Side-chain replacements in a minibinder against a cyprinid immunoglobulin domain

The target was an immunoglobulin domain-containing protein from Cyprinidae.

Target sequence: MWLTGVFGADEVKSVMEGDSVTLNPDLTQIQGFNQILWRFGSQGSIASIVGKDISYEDDEIFRDRLELDQTGNLTIKNMKTKHSGRYKAEINHSTGTLSTIFIVNVYGKHHIWSH

Starting binder sequence: QEEEESQEEMLYEIYRDYYSMFQQYTKNPNPKEFEKQNKNIQQIQQFLKELKQQTKSKKIKKLIKKILKLLQLIQQLIKKHQ

Backbone model:
Amino acid sequence: MWLTGVFGADEVKSVMEGDSVTLNPDLTQIQGFNQILWRFGSQGSIASIVGKDISYEDDEIFRDRLELDQTGNLTIKNMKTKHSGRYKAEINHSTGTLSTIFIVNVYGKHHIWSH
Amino acid sequence: QEEEESQEEMLYEIYRDYYSMFQQYTKNPNPKEFEKQNKNIQQIQQFLKELKQQTKSKKIKKLIKKILKLLQLIQQLIKKHQ
């Protein structure tokens, strides 16, 4: 049985500057959720679902870049190197809380040697 | 300046996560999870090595070295229980 929680990253992704990334938390072990709160680094929430209501924080770093869908997947568009970091989904469901952690590395065009 | 502070905070969170994992596995090894965790650790090592190469900050490099050493210890623990 996978030990769920806050131990280590669940996925690490590398994307090129300008591309989009979609973060897909694995929700197969729960039967739905009441709330998902997405966080970036040590900042507060950047996006959330409560019930069926999706909200975005008005944060300059992510303005016009976030899309959160009803299944809890977060897409970050047109990424820049400053969006590299640790993204965390905090999922509130009927029997407790699940956390899913993604580390995203956004590399700039100057690091494309043979790609 | 803001990028360095954000990177430092991210690195502290990564260190905390894996330090907790190291403590847990030292007390209660779980071989069924080792393959997934080793794969994730390899990806994080690659990420940290790339970040270390990019940064000019001595503070960030020092944090990365500390995390890389911790990840090596976890990998040794995993290998010991194979």

All structures and binding effects described here were computed, and none is an experimental finding.

Applied to the starting binder, E8K and M21L were predicted to benefit binding. The start had no dependable pose, whereas this mutant placed L21, in helix 1, against target F7, a natural partner for a hydrophobic side chain. K8, in the same helix, made no lasting contact. Their shares could not be separated, and both entered the running best.

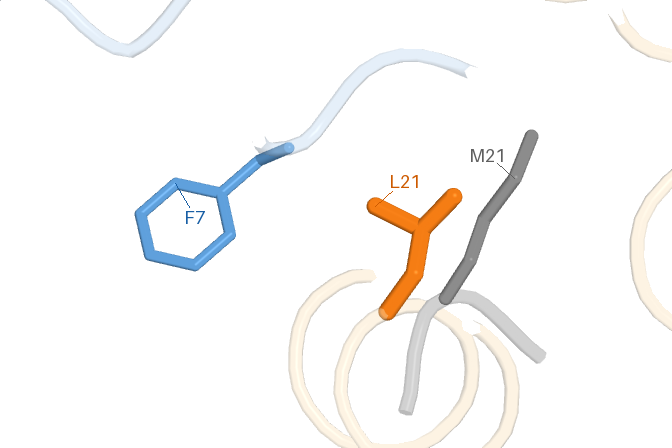
Binder M21L beside target F7, with the old side chain gray, the new one orange and target residues blue. Throughout, dashed lines are the polar contacts of just the one model drawn; only those that persist from model to model count as bonds in the text.

The Q24L and N40F mutant was predicted to associate far less readily than the running best, and no reliable pose emerged. Q24 had rested on target F7, while N40, in helix 2, had touched target A9 and D10 and hydrogen-bonded to the A9 backbone. Phenylalanine's side chain cannot make that bond, a possible cause of the loss.

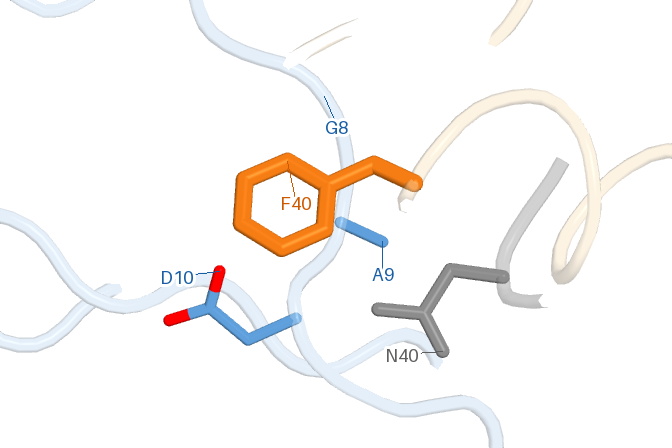
Binder N40F with target G8, A9 and D10.

As for I44E and F47E, the binder ended up binding far worse in the model, without a settled pose. Both helix 2 residues had packed against target I103, and I44 also against D10 and V12. Glutamates probably fitted badly on this largely greasy strand surface, with the acidic D10 alongside.

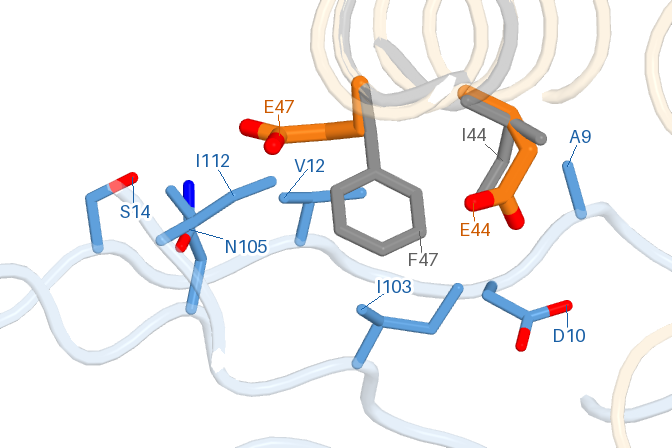
Binder I44E and F47E, overlaid on the earlier pose, near target D10, V12 and I103.

For S6T, M10Q, Q24S and I44P, the computed verdict was a large loss, with no trustworthy pose. S6 had lacked a steady partner, but M10 had lain on target G85 and R86, Q24 on target F7, and I44 on target D10, V12 and I103. Proline may also have disrupted helix 2, though no single replacement could be blamed.

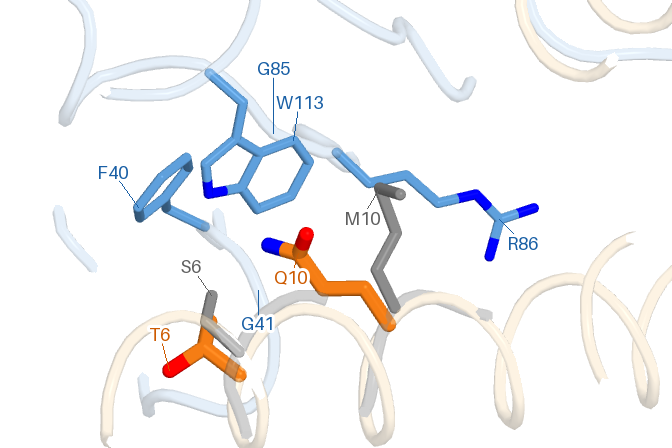
Binder M10Q and S6T, overlaid on the earlier pose, near target G85 and R86.

Predicted binding under L21T and I41M was impaired. The shorter, more polar T21 only grazed target F7 and G8, and position 41 lost its faint touch on target A9. The pose shifted, breaking the hydrogen bonds from binder E9 to target S42 and from binder Q43 to the target V12 backbone. Poorer coverage of F7 was a plausible cause.

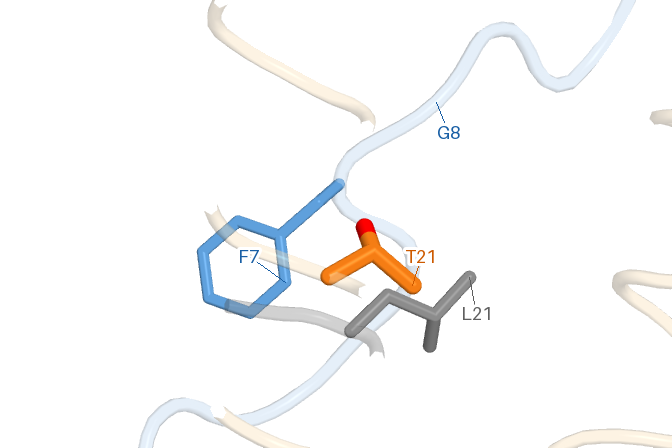
Binder L21T with target F7 and G8.

With Q37F and N40E applied, predicted binding was greatly reduced and the pose became uncertain. Q37, in helix 2, had hydrogen-bonded to the backbone of target F7 and A9, and N40 to that of A9. Phenylalanine could not replace those bonds, and glutamate may have been repelled by target D10.

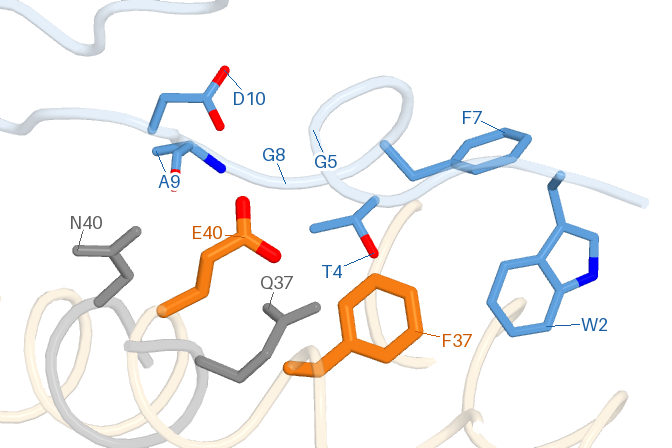
Binder N40E and Q37F with target F7, G8, A9 and D10.

Applied together in helix 1, Q7W and Y18I were predicted to be detrimental. Position 7 traded its contact with target W113 for N105. Y18 had packed on target A9 and hydrogen-bonded to both the backbone and side chain of D10, whereas I18 simply lay against target F7 and G8. Binder L21 gained hydrophobic contacts in the shifted pose, but these apparently did not compensate.

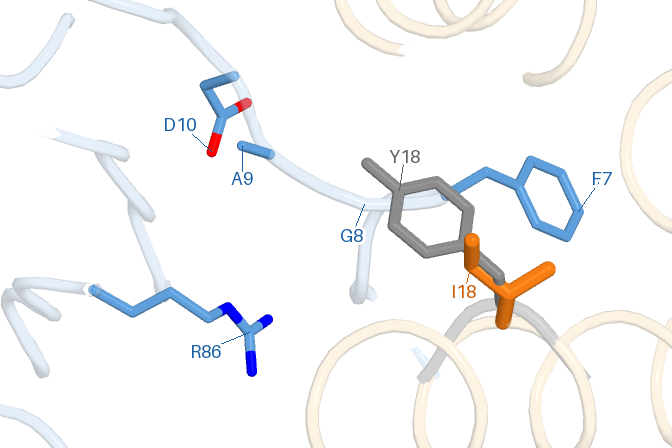
Binder Y18I with target F7, G8, A9 and D10.

The L21Y and N40H mutant was expected to associate less readily than the running best. Y21 still packed on target F7, and H40 kept the bond to the target A9 backbone while losing its packing on that residue. The pose moved, and binder E9 and Q43 lost their hydrogen bonds. With so much preserved locally, the contacts explained little, although the larger rings may have fitted less well.

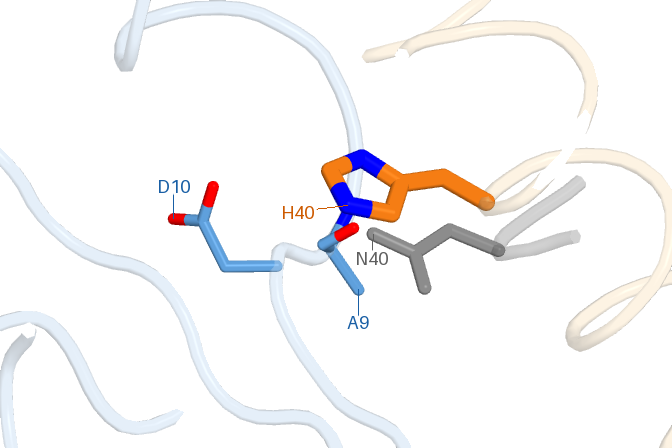
Binder N40H with target A9 and D10.

As for Q24G and L51V, modelled binding ended up worse. Glycine left no side chain to cover target F7 and only brushed target T4. In helix 2, V51 skimmed target N105, where leucine had made no steady contact. Binder L21 also came off F7 as the pose shifted, so uncovering that ring may have mattered.

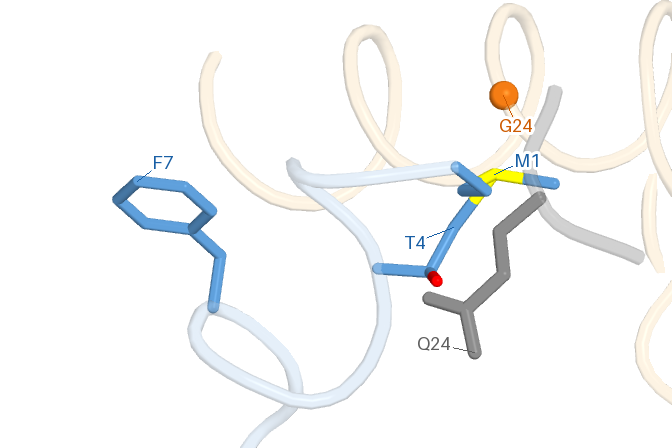
Binder Q24G with target M1, T4 and F7.

For M10R and Y18T, the predicted verdict was a loss, and the binder adopted a different pose. R10 hydrogen-bonded to target N105 instead of packing on G85 and R86, perhaps because arginine avoided the like charge of R86. T18 touched target F7 but lacked tyrosine's bonds to target D10.

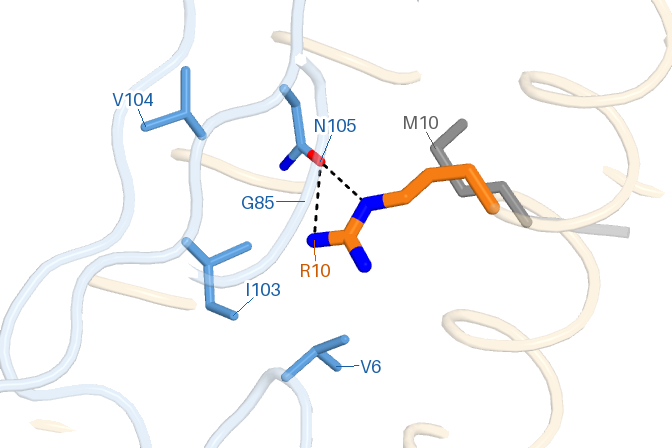
Binder M10R near target G85, I103 and N105, with the old binder overlaid on the new pose.

Binding under Q54E and Q72K was predicted to be greatly improved. In helix 2, Q54 had only brushed target W113, whereas E54 hydrogen-bonded to target Y107 and H111 and packed against the histidine. A carboxylate is a good acceptor for such side chains. K72, in helix 3, stayed away from the target, making E54 the likelier contributor, though it was not tested alone. The pose shifted, bringing binder E2 and E3 onto target K82 and T81 while binder I44 and F47 left target I103. This mutant became the running best.

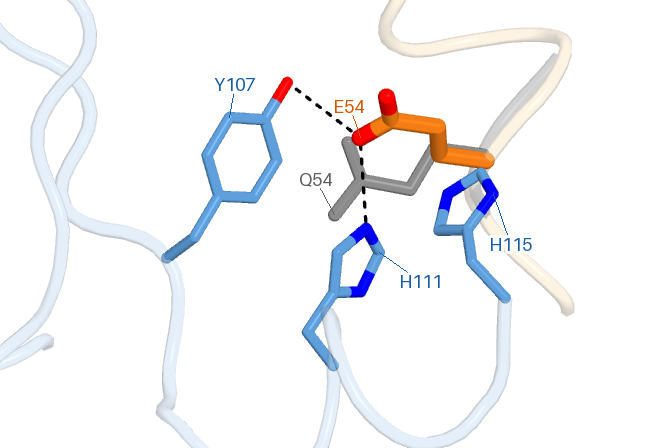
Binder Q54E with target Y107, H111 and H115, with the old binder overlaid on the new pose.

With E2W and Q43H applied, expected binding was sharply reduced. E2, at the start of helix 1, had hydrogen-bonded to target T81 and the K82 backbone. W2 instead engaged target S84, G85 and N105, and neighboring binder E3 and S6 lost T81. In helix 2, H43 lacked glutamine's bond to the target V12 backbone. The bulky tryptophan may have displaced helix 1 from its polar anchor.

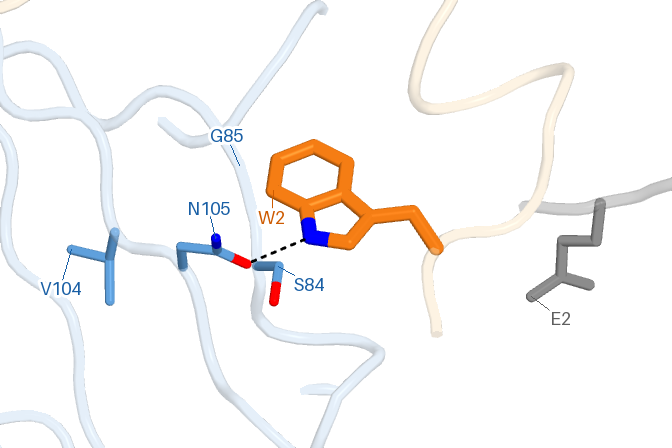
Binder E2W near target S84, G85 and N105, with the old binder overlaid on the new pose.

Applied to the running best, E3Y and N40D were predicted to be highly detrimental, leaving no credible pose. E3, in helix 1, had packed on target T81 and hydrogen-bonded to the G108 backbone. Aspartate matches asparagine in size but lacks its hydrogen-bond donor, so D40 may have failed to hold the target A9 backbone while adding negative charge near target D10.

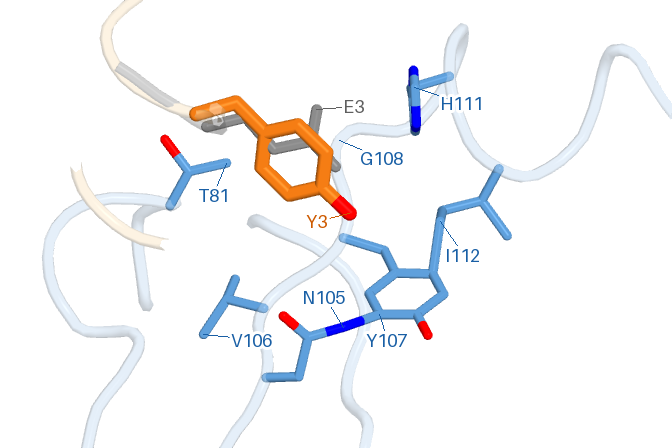
Binder E3Y with target T81, Y107 and G108.

The Q1N and I14V mutant was predicted to associate more readily than the running best, and it took over that role. The terminal position 1 had no steady partner before or after, and V14, in helix 1, packed on target I103 as isoleucine had. Binder E2 even came close to the like-charged target E17. The contacts did not account for the gain.

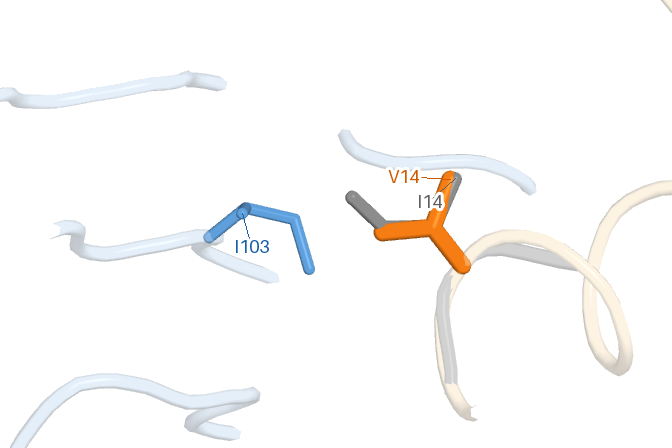
Binder I14V with target I103.

As for E2W and E54V, the binder ended up with far worse predicted binding and no clear pose. E2 had held target T81 and K82, while E54 had hydrogen-bonded to target H111 and S114. Removing both carboxylates probably released two polar anchors at once.

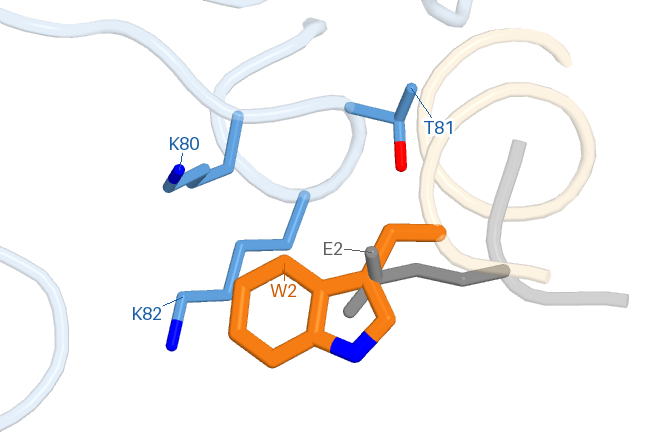
Binder E2W, overlaid on the earlier pose, with target K80, T81 and K82.

For S6A, Q43A, L51I and E54D, the computed verdict was a gain. A6, in helix 1, exchanged a bond to the target T81 backbone for packing on K82. A43 gave up the bond to the target V12 backbone, which was evidently dispensable here. I51 kept target Y107, added a backbone hydrogen bond to it and reached target N105. The shorter D54 retained the bond to target H111 and packed on Y107, and binder F47 returned to target I103. A closer fit of helix 2 may explain the gain, and all four replacements were carried forward.

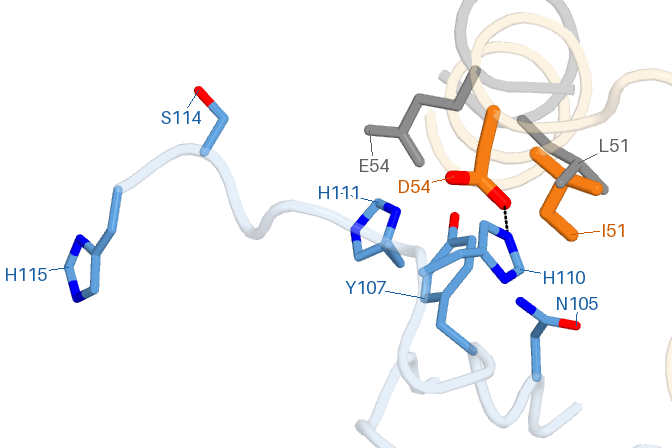
Binder E54D and L51I with target N105, Y107 and H111.

Modelled binding under E2Y, Y18F, Q24F and E33Q was severely impaired, and no pose could be trusted. E2 had bonded to target T81 and K82, Y18 had bonded to the target A9 backbone, and Q24 had packed on target F7. E33, in helix 2, had no steady partner. Losing the carboxylate and the tyrosine hydroxyl were plausible causes, but neither was isolated.

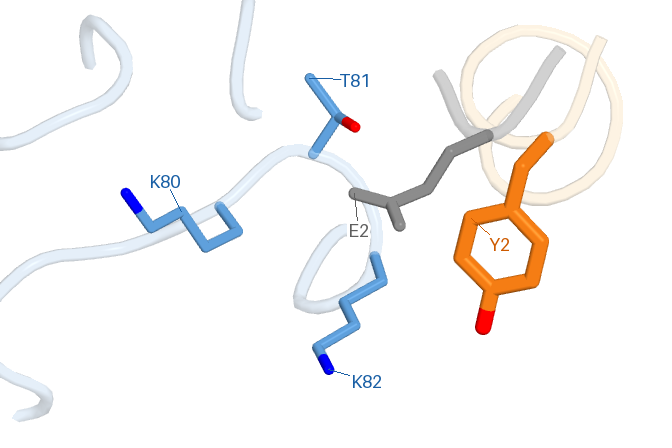
Binder E2Y with target K80, T81 and K82.

The best design overall was therefore the S6A, Q43A, L51I and E54D mutant. Relative to the start, it carried Q1N, S6A, E8K, I14V, M21L, Q43A, L51I, Q54D and Q72K, and it was predicted to bind far better, with a confidently modelled interface.

Final binder sequence: NEEEEAQKEMLYEVYRDYYSLFQQYTKNPNPKEFEKQNKNIQAIQQFLKEIKQDTKSKKIKKLIKKILKLLKLIQQLIKKHQ

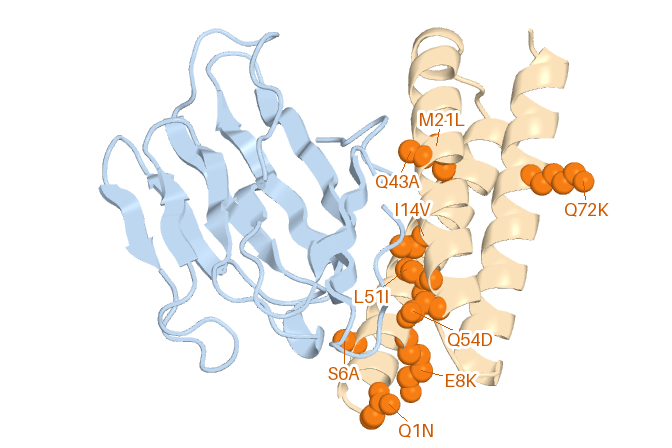
The whole final complex, with the target pale blue, the binder pale orange and side chains that differ from the start as orange spheres.

The predictions favored a hydrophobic center flanked by polar anchors, supplied by helices 1 and 2. Binder M10, V14, I44, F47 and I51 covered the target strands around V12, I103, N105 and Y107. At the target's F7 to D10 loop, the preferred arrangement was leucine at binder position 21 and glutamine at 24 against F7, with Y18 and the small neutral amide of N40 bonding to the backbone. Acidic side chains were favored at binder positions 2 and 3, by target T81, K82 and G108, and at 54, by target Y107 and H111. The final model also had salt bridges from binder D17 to target R86 and from binder K36 to target D10, neither tested by replacement.

The predictions argued against aromatics at binder positions 2 and 3, charged or polar replacements at 10, 44 and 47, proline within helix 2, and acids or rings at 40. They also disfavored losing the hydroxyl-bearing ring at 18, the amide at 37 or the coverage of target F7. Because every mutant combined replacements, these preferences remain inferences about individual positions.